Changes to a minibinder against a 4'-phosphopantetheinyl transferase domain-containing protein

The target was a 4'-phosphopantetheinyl transferase domain-containing protein from Oscillospiraceae.

Target sequence: MARGHTPLPLGQVAEEHNPGQPVRELRRYIEMVYITSLPPGEPRRREHYAGWALLRYGLVKLGFCGPGETVEEIMDRALKGAHGKPYLPGGPHFSIAHSRGLIACAIEDVPAGLDIERVREFSPAMREKICTPGELSLTAGDSRLLTQLWTCKESHMKLTGRGLSQGLHETEFSSLGGRPQRTNESGVCFYSIPIERAGQEFWLTLCSGGTVKFRTEWTDYNIL

Starting binder sequence: MSFFSDMTDEELAKFARMVLKDLKENPGQFDVEESSESTLIFFLDFLSGTFEAYKRLKEKGLVTEEEVDEFGERAIKIMEDMKKELEKIEKE

This is the structural model for those sequences.
């Protein structure tokens, strides 16, 4: 029995057993959602920094910046759109989301909006504001579905960058729990997964300006 | 910035009163520690928009000054706490 044995990361082992697969196929996909979590004891205010650090990590890995460019340098060159959405001139599209120590960053060739929310209850007035009448029925009595719906609405607002209240009903969903299904055509696509962390359940939802391969990568916060 | 543009003034008054009821009965819904940054931004805009709606409806005689004051008493501190939390999150 070898001393000091450390289990290999699951994703690394799975990729190595198929040597016939072209490695450059994985590198050709710019569309990736990077995910990390704060270690226990890290203050919540670190979520914002962690989001930018995750963006930097993804940009380096995808070849958009050198490994020497710092988080601060990336933040300094980012600009804000008319409604405060950050962007990198000439760079890929991105969106950052975080909730309760869980952080994600989407990097894509098309516009993107990303949201993460812990499954929670919403009051009657909030349900009324979030939902169309059909969505009230769809999500009745189910905080998991209502939270997922909320992430769909939020991710769409982040994609458009137009502000918070306009467009909550520009999207309407007929199916939730799995990949969100729309009642109407809008030119955007939705992808959603549940995440369990520290005894809590979250939804991570991507709204994308085109059809993408929805792919995620978990990253250790300590290497950021 | 027409957060409630699809409502008649009567519908808006009814909805604004529902929000006040939520503030009374479900104050924990707006707890800054229970909400993500995105949800805090939305809640802050939601409460601010409802407060502005209350003020406009009062000018039209559809709600009372007492109702506006009660909403303010409950919502202003919450909105200030949300602003402080958002500022804290955005500082590195």
């Amino acid at each position: 029995m070898a001393r000091g044995h450390t289990p290999l990361p699951l994703g690394q082992v799975a990729e190595e057993h198929n040597p016939g697969q072209p490695v450059r196929e994985l590198r050709r996909y710019i569309e990736m959602v990077y995910i990390t979590s704060l270690p226990p004891g890290e203050p919540r205010r670190r979520e914002h920094y962690a989001g930018w650090a995750l963006l930097r990590y993804g940009l380096v890995k995808l070849g958009f910046c050198g490994p020497g460019e710092t988080v601060e340098e990336i933040m300094d060159r980012a600009l804000k759109g008319a409604h405060g959405k950050p962007y990198l001139p000439g760079g890929p599209h991105f969106s950052i989301a975080h909730s309760r120590g869980l952080i994600a960053c989407a990097i894509e060739d098309v516009p993107a909006g990303l949201d993460i929310e812990r499954v929670r209850e919403f009051s009657p007035a909030m349900r009324e504001k979030i939902c169309t009448p059909g969505e009230l029925s769809l999500t009745a009595g189910d905080s998991r579905l209502l939270t997922q719906l909320w992430t769909c609405k939020e991710s769409h607002m982040k994609l458009t960058g137009r502000g918070l209240s306009q467009g909550l009903h520009e999207t309407e969903f007929s199916s939730l729990g799995g990949r969100p299904q729309r009642t109407n055509e809008s030119g955007v696509c939705f992808y959603s997964i549940p995440i369990e962390r520290a005894g809590q359940e979250f939804w991570l939802t991507l709204c994308s300006g085109g059809t993408v391969k929805f792919r995620t990568e978990w990253t250790d916060y300590n290497i950021l | 910035m027409s957060f409630f543009s699809d409502m008649t003034d009567e519908e808006l008054a009814k909805f604004a009163r529902m929000v006040l009821k939520d503030l009374k009965e479900n104050p924990g819904q707006f707890d800054v520690e229970e909400s993500s940054e995105s949800t805090l931004i939305f809640f802050l805009d939601f409460l601010s928009g409802t407060f502005e709606a209350y003020k406009r409806l009062k000018e039209k005689g559809l709600v009372t000054e007492e109702e506006v004051d009660e909403f303010g008493e409950r919502a202003i501190k919450i909105m200030e706490d949300m602003k402080k939390e958002l500022e804290k999150i955005e500082k590195e």

All structures and binding changes described here were predicted by computation, and none was observed experimentally.

Design 1. The starting binder received lysine in place of both Phe15 in helix 1 and Ser38 in helix 2. Phe15 had rested on target Ala125, while Ser38 had grazed target Asp115, Glu117, Glu154 and Lys158. The result was a large predicted loss, and neither change was kept. Lys15 formed a salt bridge with target Glu128, and Lys38 lay against target Lys158. Lost nonpolar packing or the meeting of like charges may have outweighed the new bridge.

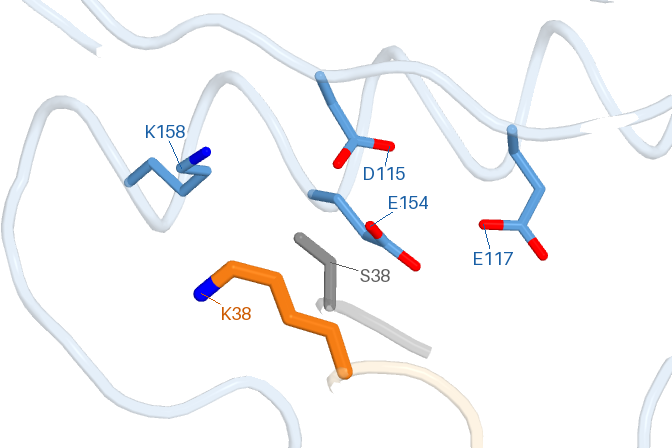
Lysine (orange) in place of binder Ser38 (gray), with target Asp115, Glu117, Glu154 and Lys158 in blue. These views use one predicted model apiece and draw its polar contacts as dashes; only those that persist from model to model count as bonds in the text.

Design 2. Alanine went in place of Asp45, a helix 2 residue lying against target Leu164. This design was predicted to bind more tightly and became the current lead. Ala45 kept the leucine contact, while binder Met18 reached target Pro124 and binder Ile89 reached target His48. A methyl group probably suited the hydrophobic neighbour better than a carboxylate, which is costly to shield from water.

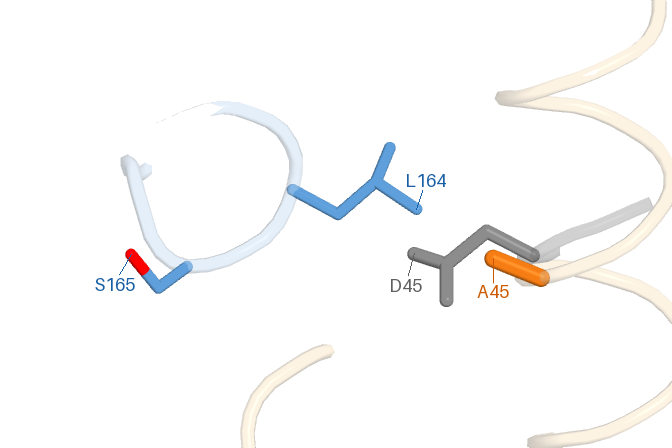
Alanine in place of binder Asp45, beside target Leu164 and Ser165.

Design 3. This design had threonine in place of Ser36, in the loop before helix 2, and lysine in place of Ile41, within that helix. Ser36 had touched target Ser99 and hydrogen-bonded to target Glu117; Ile41 had only brushed target Leu164. The modelled interaction got weaker than the current lead's. Thr36 kept the serine's contacts and Lys41 stayed marginal, but binder Glu37 lost its hydrogen bond to target His98. The added methyl may have nudged the loop, though the lysine could also have been responsible.

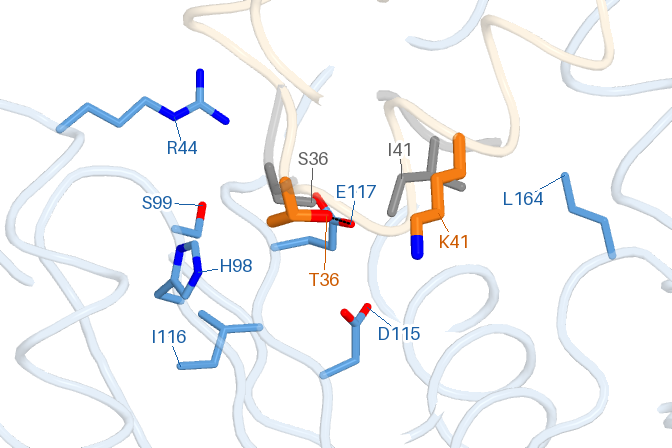
Threonine in place of binder Ser36 and lysine in place of Ile41, with target His98, Ser99, Glu117 and Leu164.

Design 4. Lysine was put in place of Glu37, which had hydrogen-bonded to target His98 from the start of helix 2. A predicted loss followed, leaving the current lead standing. Lys37 found no lasting partner, probably because its ammonium group could not accept a hydrogen bond as the carboxylate could.

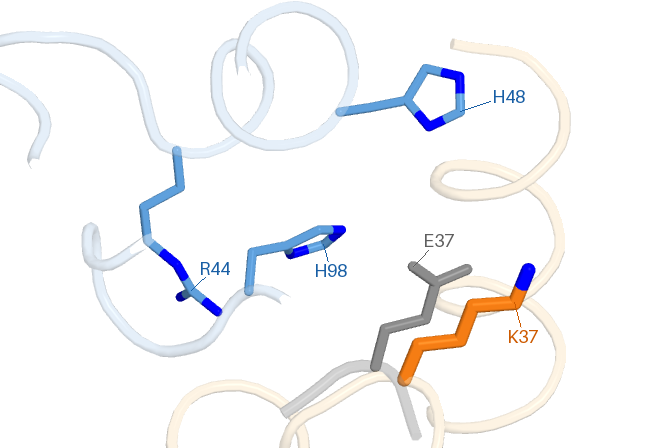
Lysine in place of binder Glu37, near target Arg44, His48 and His98.

Design 5. The changes were arginine in place of Ala45, next to target Leu164, and aspartate in place of Ile89, which had packed from helix 3 onto target Arg44 and His48. The design was predicted to bind more weakly and was set aside. Arg45 still met the leucine, but Asp89 made only glancing contact, and binder Glu85 lost its salt bridge to target Arg44. Putting charges at either nonpolar contact could have caused the decline.

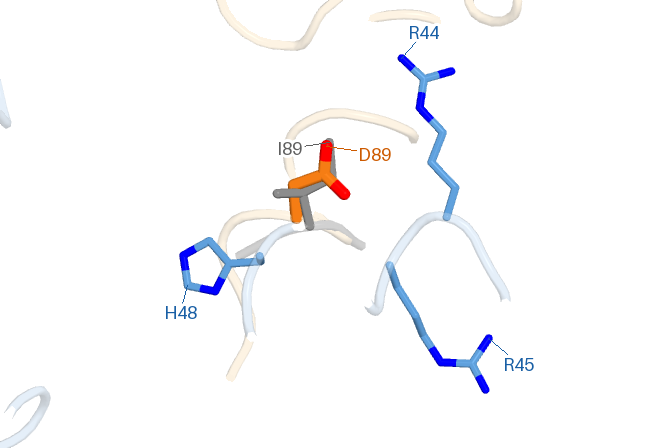
Aspartate in place of binder Ile89, with target Arg44, Arg45 and His48.

Design 6. Methionine went in place of loop residue Glu34, and asparagine in place of Ser38. Glu34 had formed salt bridges with target Arg100 and Arg118, and Ser38 a hydrogen bond with target Lys158. The pair gave a predicted loss and was dropped. Asn38 bonded to target Asp115, while Met34 hardly reached the arginines. Losing the charge pairing was a plausible cause, although neither change was tested alone.

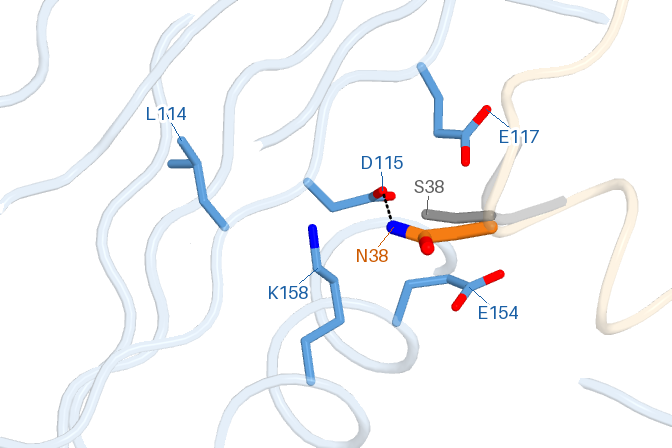
Asparagine in place of binder Ser38, among target Asp115, Glu117, Glu154 and Lys158.

Design 7. Aspartate was tried in place of Ser36, a hydrogen-bond partner of target Glu117, with tryptophan in place of Glu85, the helix 3 salt-bridge partner of target Arg44. The modelled interaction became weaker, so the current lead stayed. Asp36 paired with Arg44 and bonded to target Ser99 but sat close to the negative Glu117, while Trp85 made no stable contact. Repulsion, the loss of Glu85's bridge, or both probably accounted for this.

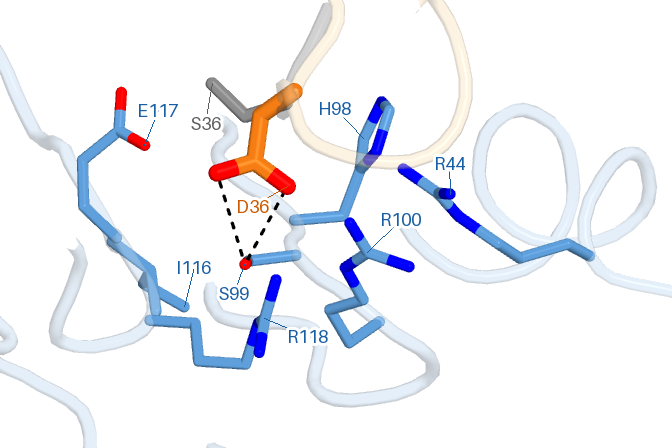
Aspartate in place of binder Ser36, with target Arg44, Ser99 and Glu117.

Design 8. This design carried tryptophan in place of Ser36, beside target Ser99 and Glu117, and isoleucine in place of Phe42, which had packed from helix 2 against target Met126, Trp150, Leu164 and Leu168. It was predicted to bind much more weakly and was discarded. No reliable bound arrangement emerged, so contacts could not explain the result. Tryptophan may have overfilled a small polar site, or isoleucine underfilled a hydrophobic one.

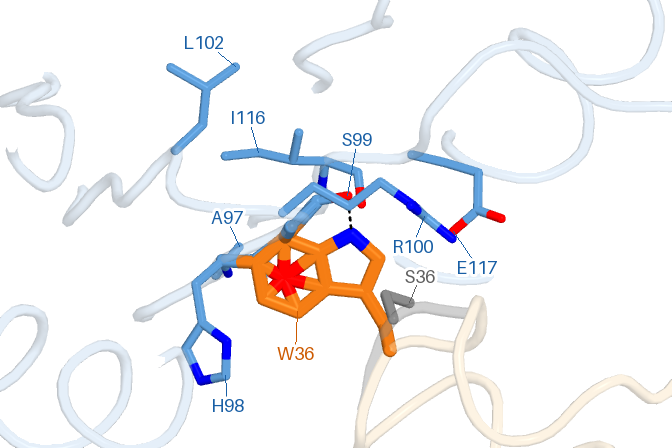
Tryptophan in place of binder Ser36, near target His98, Ser99, Arg100 and Glu117.

Design 9. Tyrosine went in place of Met7, a loop residue with no regular target contact, and leucine in place of Met18, which had touched target Pro124, Ala125 and Glu128 from helix 1. Together they gave a predicted gain and became part of the current lead. Tyr7 skimmed target Lys129, Leu18 stayed on Pro124 and Ala125, and binder Phe15 picked up Glu128. The less flexible leucine may have fitted this helix surface better, but its share could not be separated from the tyrosine's.

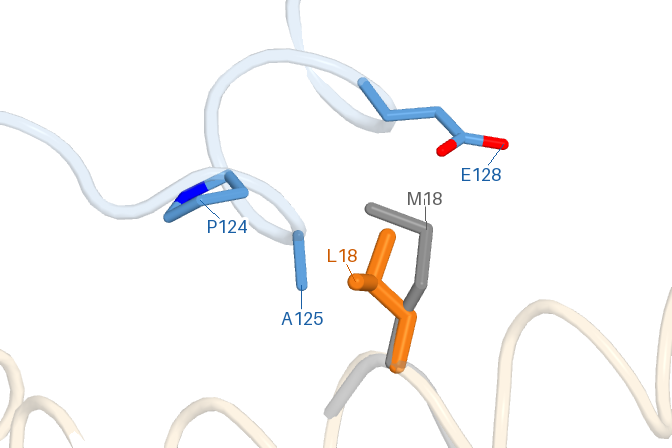
Leucine in place of binder Met18, against target Pro124, Ala125 and Glu128.

Design 10. The changes were phenylalanine in place of loop residue Gln29 and methionine in place of Thr39 in helix 2. Gln29 had hydrogen-bonded to target Ser123 and touched target Phe122 and Met126; Thr39 had hydrogen-bonded to target Glu117 and Trp150. Predicted binding was essentially unchanged, and the current lead was retained. Phe29 lay along target Glu121, Phe122 and Ser123, while Met39 packed against target Glu117, Arg120, Phe122 and Trp150. The new packing apparently balanced the lost hydrogen bonds.

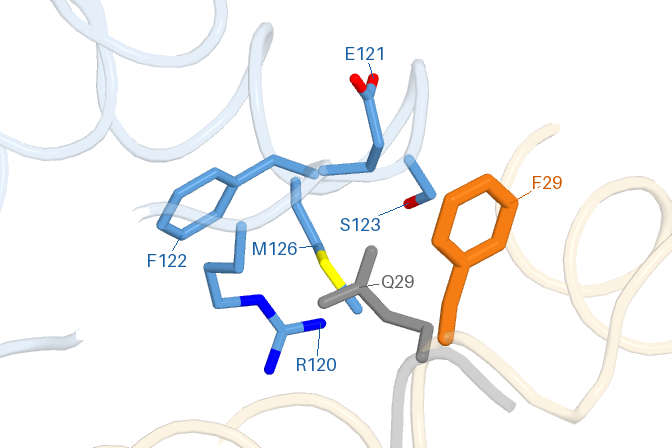
Phenylalanine in place of binder Gln29, along target Arg120, Glu121, Phe122, Ser123 and Met126.

Design 11. Glutamate was put in place of loop residue Ser35, which had hydrogen-bonded to target Arg120 and, through its backbone, to target Arg44. The modelled interaction weakened, and the serine stayed. Glu35 kept the backbone bond and formed a salt bridge with Arg120, but binder Asn26 and Gln29 lost contacts around target Ser123. The longer side chain may have displaced the loop at a cost the bridge did not repay.

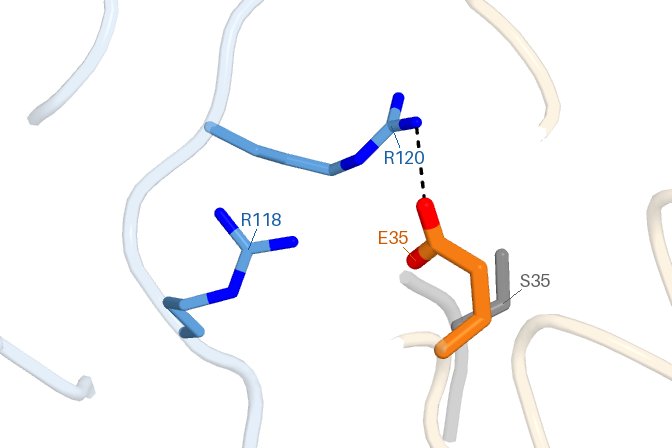
Glutamate in place of binder Ser35, near target Arg118 and Arg120.

Design 12. Phenylalanine in place of Gln29, the partner of target Ser123, was now combined with leucine in place of Phe46, which had packed from helix 2 on target Met126 and Lys129. The design was predicted to bind more tightly and took over as the current lead. Phe29 retained the backbone bond to target Arg120 and covered target Glu121, Phe122, Ser123 and Met126. Leu46 scarcely touched Met126, while binder Phe30 moved onto it. The smaller leucine may have let the loop's rings settle there, though neither change was isolated.

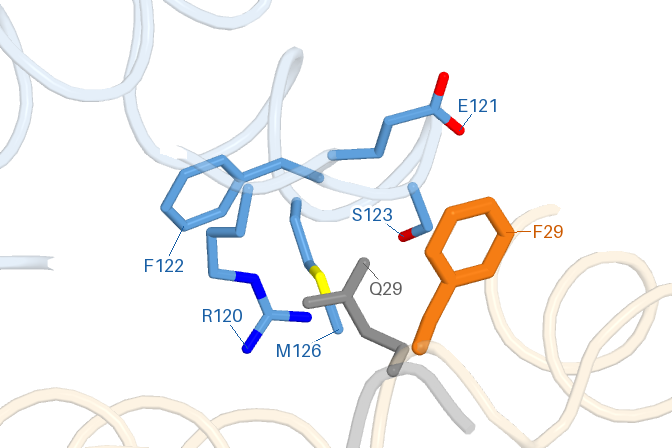
Phenylalanine in place of binder Gln29, with target Glu121, Phe122, Ser123 and Met126.

Design 13. Phenylalanine went in place of Asp22 in helix 1, and tyrosine in place of Ala45, which had lightly touched target Leu164. Asp22 had hydrogen-bonded to target Ser123 and the backbone of target Ala125. There was a large predicted loss, and both changes were dropped. The binding position was too uncertain to assign contacts. Asp22 had probably capped the start of a target helix, which phenylalanine could not do, and tyrosine may also have been too bulky.

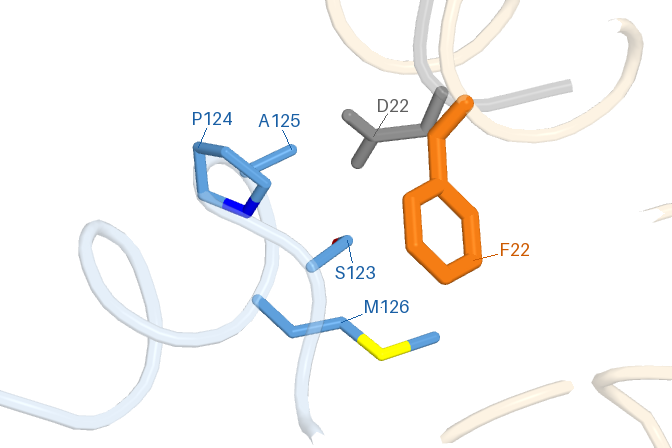
Phenylalanine in place of binder Asp22, facing target Ser123, Pro124, Ala125 and Met126.

Design 14. Methionine was tried alone in place of Thr39, the hydrogen-bond partner of target Glu117 and Trp150. The modelled interaction stayed about level, so threonine remained. Met39 again packed against target Glu117, Arg120, Phe122 and Trp150, suggesting that this site accepted nonpolar packing about as readily as hydrogen bonding.

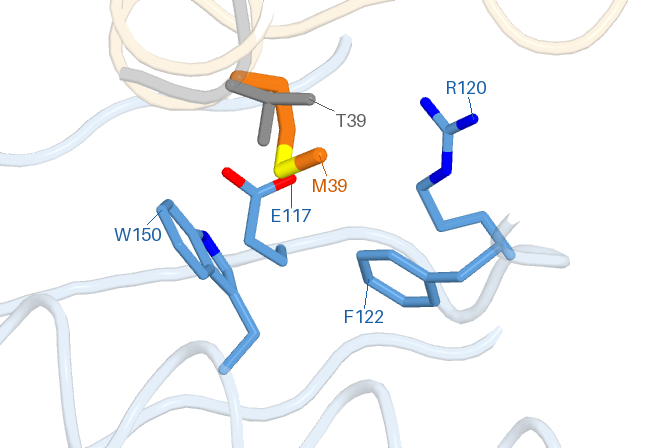
Methionine in place of binder Thr39, among target Glu117, Arg120, Phe122 and Trp150.

Design 15. Glutamine went in place of the C-terminal Glu92, which had hydrogen-bonded to the backbone of target Tyr49. There was no appreciable predicted change, and the current lead held. Gln92 rested on target Arg45 and His48 instead, so this chain end probably depended little on its side-chain charge.

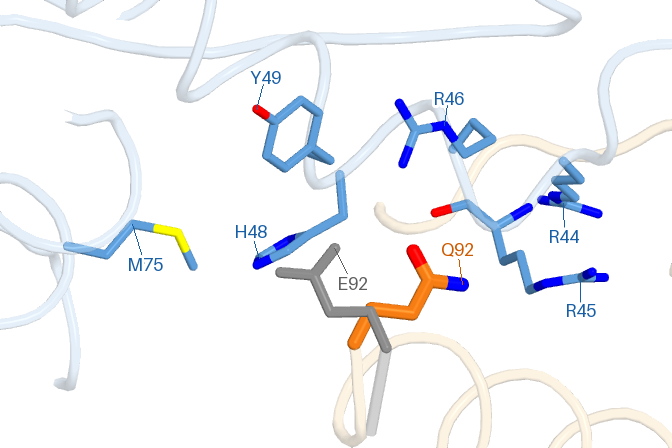
Glutamine in place of binder Glu92, near target Arg45, His48 and Tyr49.

Design 12 was the best overall, with a confidently modelled interface and a large predicted gain over the start. It carried Tyr7, Leu18, Phe29, Ala45 and Leu46.

Final binder sequence: MSFFSDYTDEELAKFARLVLKDLKENPGFFDVEESSESTLIFFLALLSGTFEAYKRLKEKGLVTEEEVDEFGERAIKIMEDMKKELEKIEKE

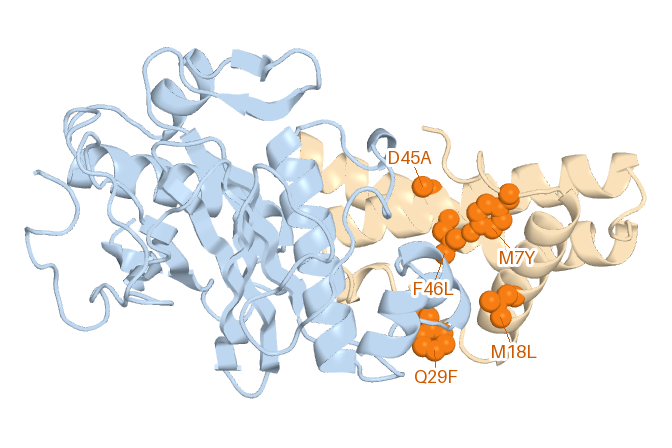
The final complex, with the target pale blue, the binder pale orange and the side chains that differ from the start as orange spheres.

The predictions favored nonpolar binder residues over the target's Pro124 to Ile130 helix: Phe15 and Leu18 near Ala125, and Phe29, Phe30, Phe42 and Phe43 around Met126, with Phe42 also reaching Trp150. Beside target Leu164, they preferred a small, uncharged residue at binder position 45.

On the polar side, they favored retaining binder Asp22 at target Ser123, Glu34 at Arg100 and Arg118, and Glu85 with Ile89 at Arg44, along with small serines at binder positions 35, 36 and 38. Binder position 37 preferred glutamate to lysine, while 39 tolerated threonine or methionine, and 92 glutamate or glutamine. Many of these preferences rested on paired changes and remained tentative. The patterns to avoid were large rings in place of small residues, like charges close together, and new salt bridges that came at the expense of existing contacts.